The starting design is a 124-residue nanobody that sits against a bacterial DUF2442 domain-containing protein, reaching it mainly through CDR2 and CDR3. Every structure and outcome described here is a computational prediction, and none comes from an experiment.

Target: MVEVNKAKYLGDYVINLSFNNGRSGNVNLEESLFNDKRAAFAVLRDKSEFSKFKVEHSTLVWGDEFELAAEYLFFLAFKDDPELQDQFKAWGYVA

Starting nanobody: QVQLQESGGGLVQAGGSLKLSCTASGLTVSISNMGWFRQIARKKREFVASIRGVSGYTNYLDSVKGRFIISRDDAKNTLYLQMNSLKPEDTAVYYCAASKPGPMSRLAEDWEYWGQGTQVTVSS

This is the structural model for those sequences.
Amino acid sequence: MVEVNKAKYLGDYVINLSFNNGRSGNVNLEESLFNDKRAAFAVLRDKSEFSKFKVEHSTLVWGDEFELAAEYLFFLAFKDDPELQDQFKAWGYVA
Amino acid sequence: QVQLQESGGGLVQAGGSLKLSCTASGLTVSISNMGWFRQIARKKREFVASIRGVSGYTNYLDSVKGRFIISRDDAKNTLYLQMNSLKPEDTAVYYCAASKPGPMSRLAEDWEYWGQGTQVTVSS
Repeated sequence: MVEVNKAKYLGDYVINLSFNNGRSGNVNLEESLFNDKRAAFAVLRDKSEFSKFKVEHSTLVWGDEFELAAEYLFFLAFKDDPELQDQFKAWGYVA
Repeated sequence: QVQLQESGGGLVQAGGSLKLSCTASGLTVSISNMGWFRQIARKKREFVASIRGVSGYTNYLDSVKGRFIISRDDAKNTLYLQMNSLKPEDTAVYYCAASKPGPMSRLAEDWEYWGQGTQVTVSS
């Protein structure tokens, strides 16, 4: 399964992620944070709160109440990679 | 359209066990965020357990950790909650819930799909 090994904050809503399969890439979470109306996201729109992420449970976690799926982060990082489209379809992130 | 159907509730003595099932249609359990919430009368729905998308990582309410086990059967598109060492304070209506793949929250208002609930009553 895909797991996050390391994360480095790059500013704004961008995080560089290293995954257990040897890939690394940048994830920009701005669209996710501002297009999703879930209450857990409201606090994270503040960049100072967003920057407080940790790598726990093999993914990104904020406080006790909110985490992102490692597969979702991997999808966001590599969504345009033609070699991965079948995988993303199987995961339900693309049609 | 998405439908979630709980079953397996009932009356049980304290210390006993029950296994809840939630059969889904219109979504794929193995890639969705799936969870169980419970509601004691006139209170807000309380997070109980979840299983996250494809990774299958599980989270539990602290008071049920070690007693409850969330699992799923991908072939049957079914979510389970094995409830062991039940206590009277576990008495509630238990709801199956689902949300889109991706972000996961313990807040009931952030979950998109709900079953009708199944009653669990634990007698002392």

Residues are numbered sequentially along each chain, not by an antibody scheme. In CDR3, P103 lies among the target's R38, F41, F66, L68 and Y72, and M104 pairs its backbone with the target strand at E67. Nearby, P101 rests on target Y93, E109 rests on target A39, and D110 hydrogen-bonds to the backbone of target A39 and A40. In CDR2, R52 forms a salt bridge with target E67, while S55 and Y57 hydrogen-bond to target E71 and H57, respectively. V54 and the CDR1 residue I31 lean on target W91.

Each round mutates the best design so far, called the parent.

Round 1 tries K100Y/P103I, which ranks better and becomes the parent. Y100 only grazes target R38, where the lysine had no stable partner. I103 keeps proline's packing on target R38, F41, F66 and L68, but gives up Y72 and a backbone hydrogen bond to R38. G102 and R106 gain hydrogen bonds to the target backbone at A69 and D64, respectively. Removing proline's constraint may let the loop settle, although neither mutation can be credited alone.

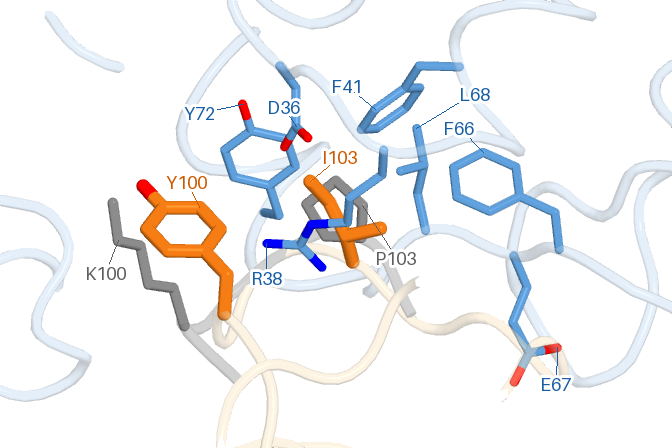
K100Y/P103I near target R38, F41, F66 and L68, with old side chains in gray, new ones in orange and target residues in blue. Here and below, any dashes link polar atoms that lie close in one sampled model; the discussion ignores those that don't recur across predictions.

In round 2, L107Y is a predicted loss. The leucine brushes target A39, A40 and E65, whereas the tyrosine variant cannot be placed reliably. The ring may be too bulky here.

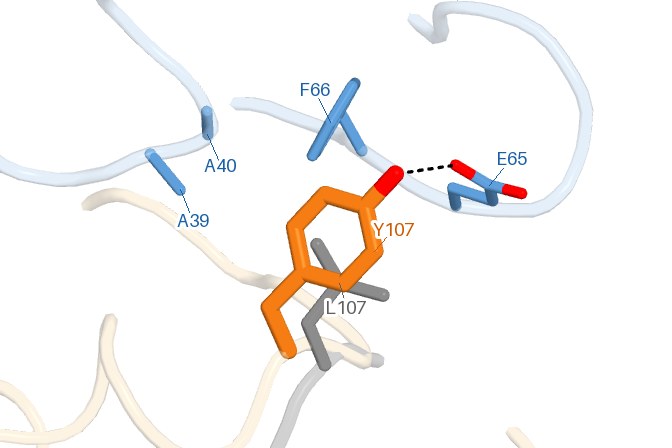
L107Y beside target A39, A40, E65 and F66.

Round 3, S105I/D110N, ranks lower. In the parent, S105 lightly touches target A40, E65 and F66, and D110 bonds to the backbone where a target helix begins, at A39 and A40. A carboxylate suits the exposed NH groups of a helix's first turn, so neutralizing it could be costly. The variant's pose is uncertain, however, and the larger I105 could also be responsible.

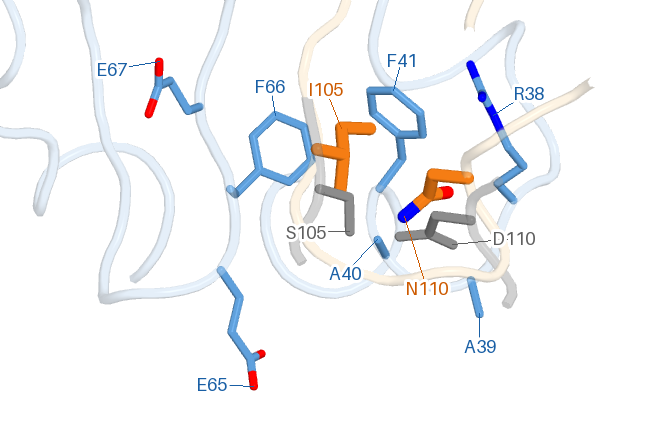
S105I/D110N with target R38 to F41 and E65 to E67.

R106S, in round 4, is expected to reduce affinity. R106 lies along target E65, pairs backbones with it and bonds to the backbone of target D64. The serine variant has no dependable pose, but a long, positive side chain plausibly suits this acidic stretch better.

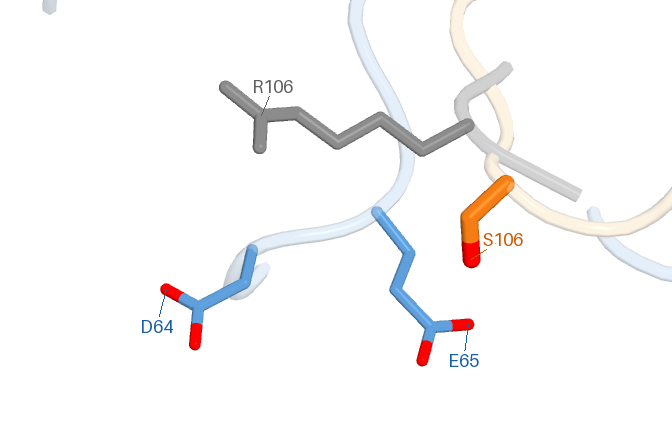
R106S next to target D64 and E65.

Round 5 brings I31K, which ranks about level with the parent and is not kept. By now I31 only skims target A90, W91 and G92. Lysine skims A90 alone, and P101 loses its packing on target Y93. This edge of the interface seems to contribute little.

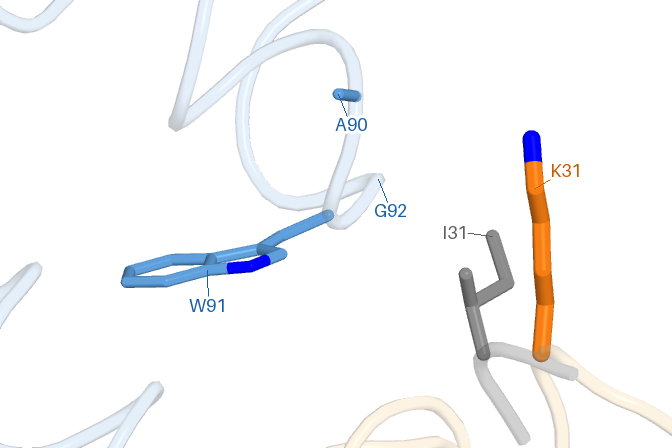
I31K near target A90, W91 and G92.

Y57W in round 6 leaves predicted affinity essentially unchanged, so tyrosine stays. Either ring rests against target H57, and the larger one finds no new partner.

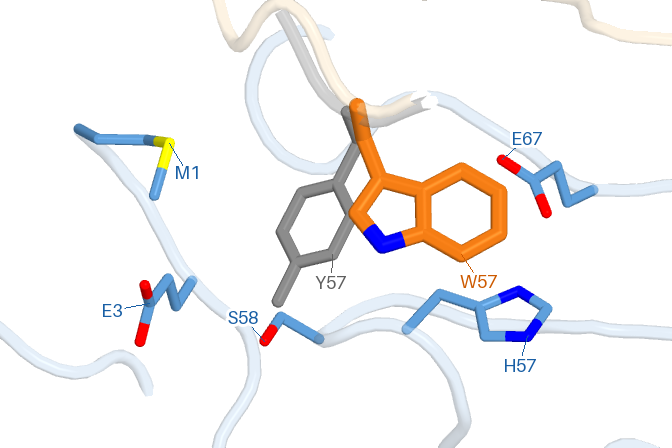
Y57W with target M1, E3, H57, S58 and E67.

Round 7, S55R/P101F, is inferior by the score. In the parent, S55 hydrogen-bonds to target E71 and P101 lies against target Y93. With both side chains enlarged, the binding arrangement is unresolved, and this round cannot separate their effects.

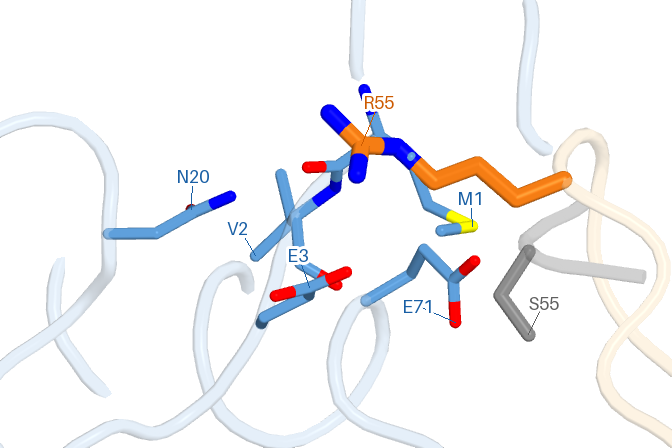
S55R laid onto the parent's pose, near target M1, V2, E3 and E71.

Round 8 tests M104W, a large predicted gain that is carried forward. Methionine packs only on target E67. Tryptophan keeps the backbone pairing there and spreads across target E65, F66 and E67, so its broad ring probably helps by covering more of the strand. I103 also reaches target Y72 and the G102 backbone bonds to target Y93, while S55 loses its backbone bond to target E71.

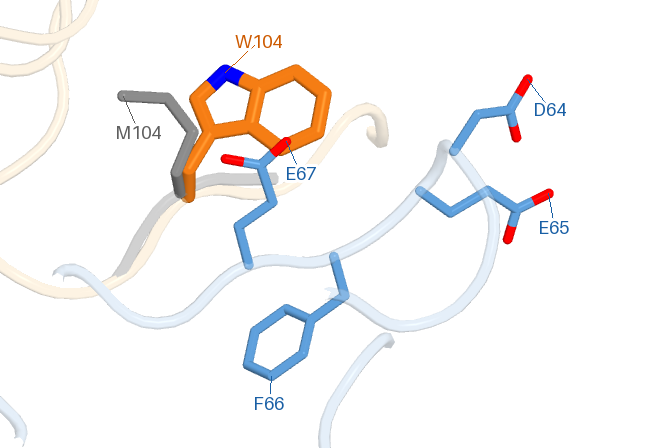
M104W alongside target D64 to E67.

In round 9, P101F alone ranks far worse. Phenylalanine packs on target Y93, which proline now hardly reaches, and S99 gains a hydrogen bond to target R38. Yet G102 loses its bond to target Y93, I103 leaves target Y72, and E109 leaves target A39. The ring appears to gain its contact at the expense of the surrounding loop.

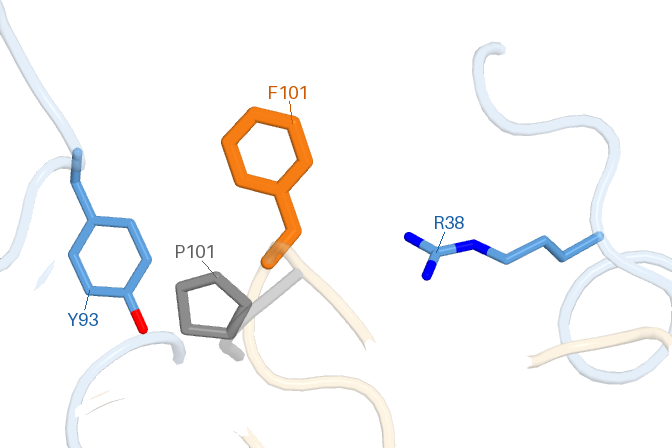
P101F with target R38 and Y93.

Round 10, E109I/D110E, is a large predicted loss, and the variant has no trustworthy pose. The parent's E109 packs on target A39, and D110 bonds to the backbone of target A39 and A40. Glutamate keeps the charge at 110, but its extra methylene may spoil the geometry. Isoleucine at 109 could contribute too.

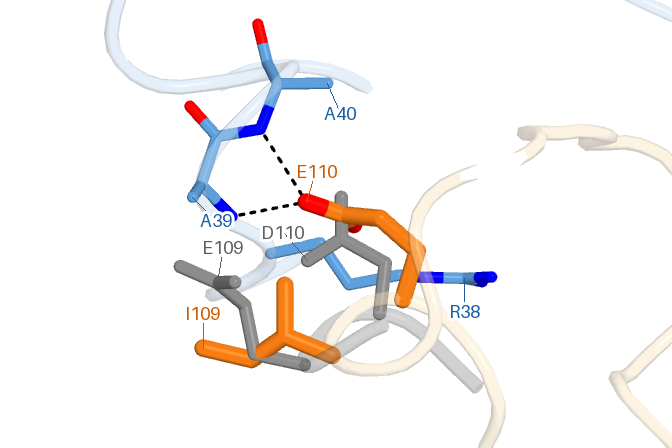
E109I/D110E beside target R38, A39 and A40.

R52I in round 11 is expected to reduce affinity sharply. The salt bridge to target E67 gives way to a glancing contact, as isoleucine has neither arginine's reach nor its charge. The bond from G102 to target Y93 and a salt bridge from E112 to target R38 also disappear, suggesting that the effect spreads into CDR3.

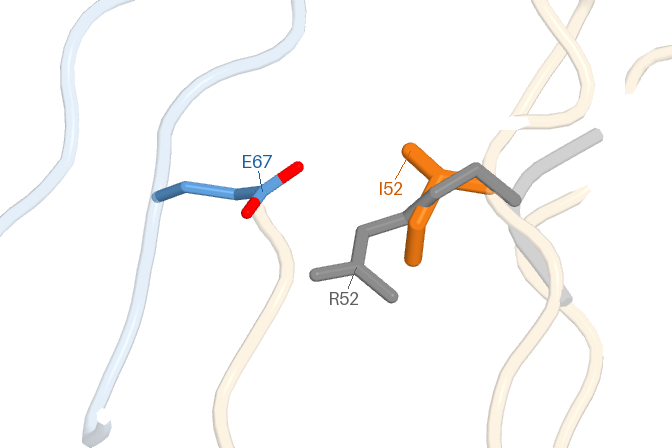
R52I opposite target E67.

Round 12 tries R106N, which ranks far lower. Asparagine keeps both the backbone pairing and the packing with target E65, and R52 adds packing on target E67, so the contacts do not explain the drop. As with serine, losing a positive charge near target D64 and E65 is a possible cause.

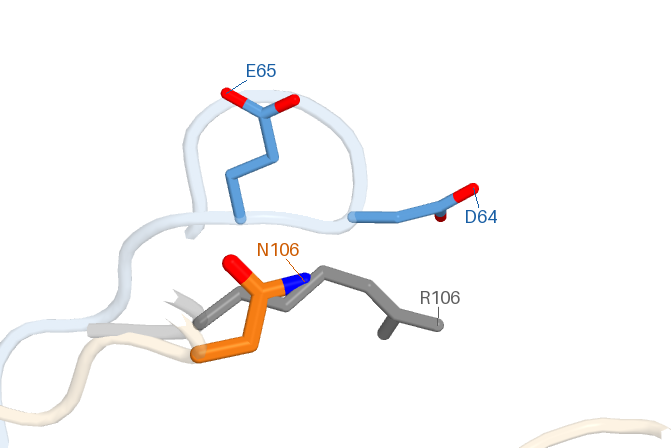
R106N next to target D64 and E65.

In round 13, I103P/W104L is markedly inferior by the score. It replaces both the isoleucine that sits among target F41, F66, L68 and Y72 and the tryptophan that covers the strand, and no clear pose emerges. Round 8 suggests that losing tryptophan matters, but proline's share is unknown.

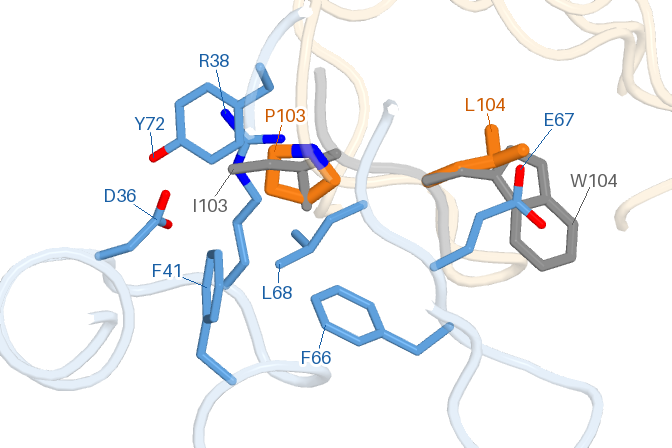
I103P/W104L among target R38, F41, F66, E67, L68 and Y72.

Round 14, E109Y/D110N, ranks much worse. Packing at 109 moves from target A39 to A40. N110 packs on target R38 and A40 and makes a backbone bond to R38, but lacks aspartate's bonds to the start of the helix. I103 loses target R38 and F66, although S55 gains contacts with target M1 and E71. Each replacement of D110 has accompanied a predicted loss, though always alongside another mutation.

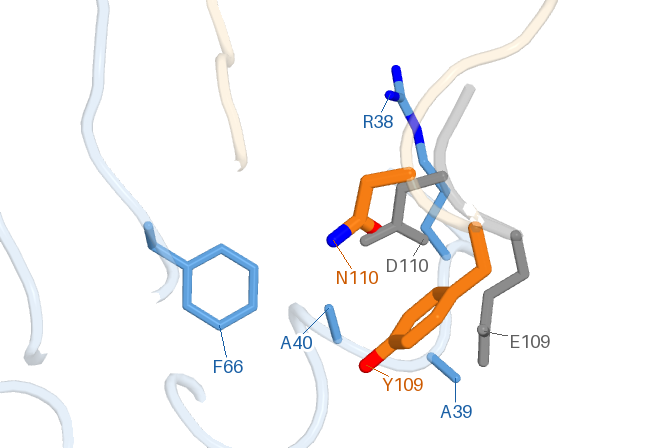
E109Y/D110N near target R38, A39, A40 and F66.

G102F in round 15 is a predicted loss. The backbone still pairs with target A69 but no longer bonds to target Y93. The new ring packs on target R38, F41 and Y72, while I103 loses target F66 and Y72 and L107 picks up F66. An aromatic group may crowd this part of the site.

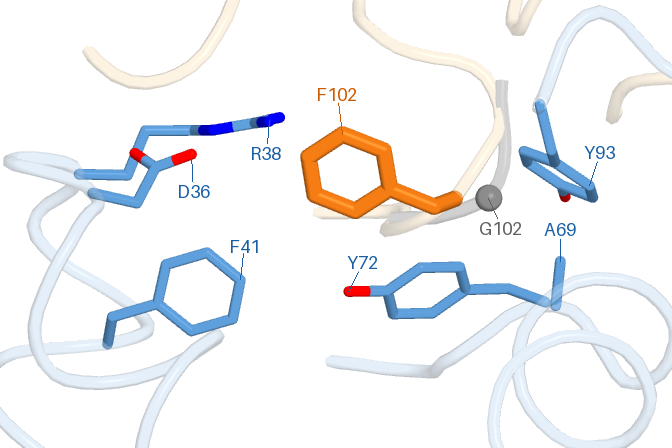
G102F with target R38, F41, A69, Y72 and Y93.

Round 16, Y57S/G102Y, is expected to reduce affinity greatly. Y102 packs on target F41 and Y72 and hydrogen-bonds to target D36. Again the bond to target Y93 goes, and I103 loses target F66 and Y72. Serine at 57 also gives up the packing on target H57, so the cost may come from either loop or both.

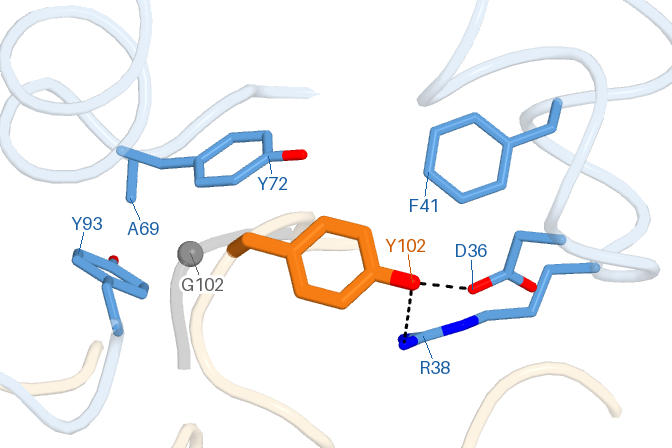
G102Y with target D36, F41, A69, Y72 and Y93.

In round 17, S55R alone ranks lower. Where serine just brushes target M1, arginine packs on target M1 and E3, bonds to the backbone of target V2 and forms a salt bridge with target E71. These gains do not account for the result. The lost bond from G102 to target Y93, or the cost of desolvating and ordering an arginine, may outweigh them.

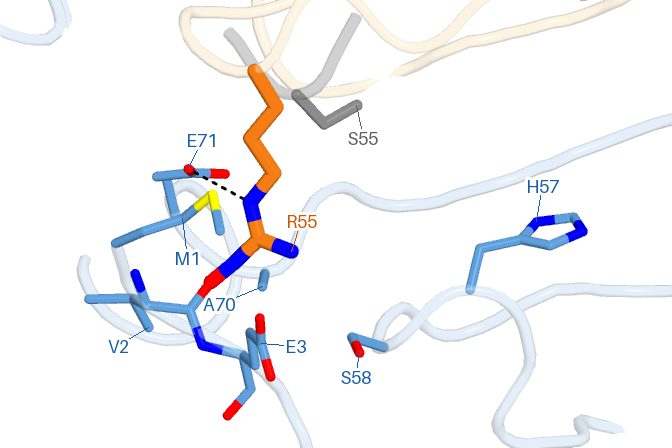
S55R beside target M1, V2, E3 and E71.

Round 18 tests G102N, which is expected to enhance affinity and is kept. Asparagine retains the backbone pairing with target A69, hydrogen-bonds to target R38 and packs on target Y72. Glycine's bond to target Y93 goes, but Y100 now packs there, and R52 and Y57 gain hydrogen bonds to target L68 and H57, respectively. I103 loses target R38, F66 and Y72, so its similar losses in rounds 15 and 16 cannot alone explain those outcomes. A compact polar group seems to fit here better than a ring.

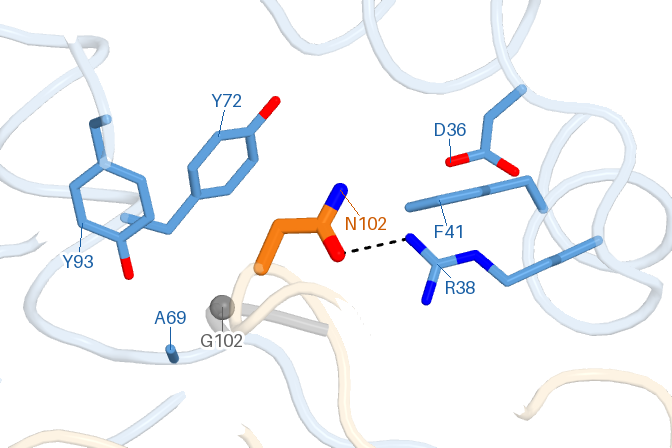
G102N with target R38, A69, Y72 and Y93.

S55Y, in round 19, is superior by the score and is retained. Serine's backbone bond to target E71 is exchanged for packing on target M1 and W91, nonpolar side chains that probably suit an aromatic ring. CDR2 rearranges its contacts too. R52 moves its salt bridge from target E67 to E71 and trades its bond to target L68 for packing on target A69, while Y57 trades its bond to target H57 for packing on target M1.

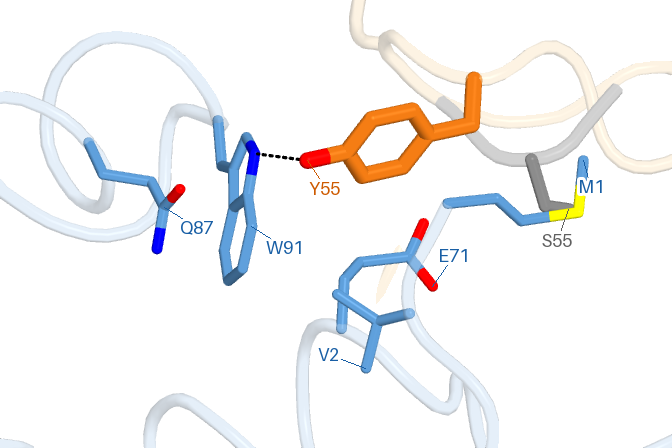
S55Y near target M1, V2, E71, Q87 and W91.

The best design overall is S55Y/K100Y/G102N/P103I/M104W, which ranks far better than the start and has a confidently predicted interface.

Final nanobody: QVQLQESGGGLVQAGGSLKLSCTASGLTVSISNMGWFRQIARKKREFVASIRGVYGYTNYLDSVKGRFIISRDDAKNTLYLQMNSLKPEDTAVYYCAASYPNIWSRLAEDWEYWGQGTQVTVSS

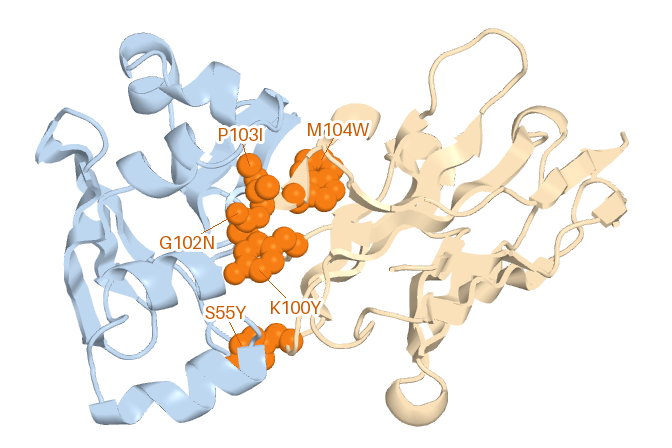
The whole final complex, with the target in pale blue, the binder in pale orange and side chains that differ from the start as orange spheres.

For this target, the predictions favor a CDR3 whose backbone pairs with target A69, E67 and E65 through positions 102, 104 and 106. On that frame, they favor tryptophan at 104 to cover the strand, which is the clearest single gain, and arginine at 106 beside the acidic D64 and E65 of the target. A compact amide suits 102, between target R38 and Y72. Hydrophobic I103 on target F41 and L68, and aromatic Y100 on target Y93, are supported as a pair. Aspartate at 110 looks worth keeping at the start of the target helix, although it is never changed alone. In CDR2, the predictions favor arginine at 52 within reach of target E67 or E71, and tyrosine at 55 against target M1 and W91, while either tyrosine or tryptophan is tolerated at 57.

They disfavor aromatic rings at 101, 102 and 107, arginine at 55, shorter neutral replacements for R52 or R106, and changing E109 and D110 together. A new contact is best judged along with the rest of its loop, since several mutations that touch more of the target still rank lower.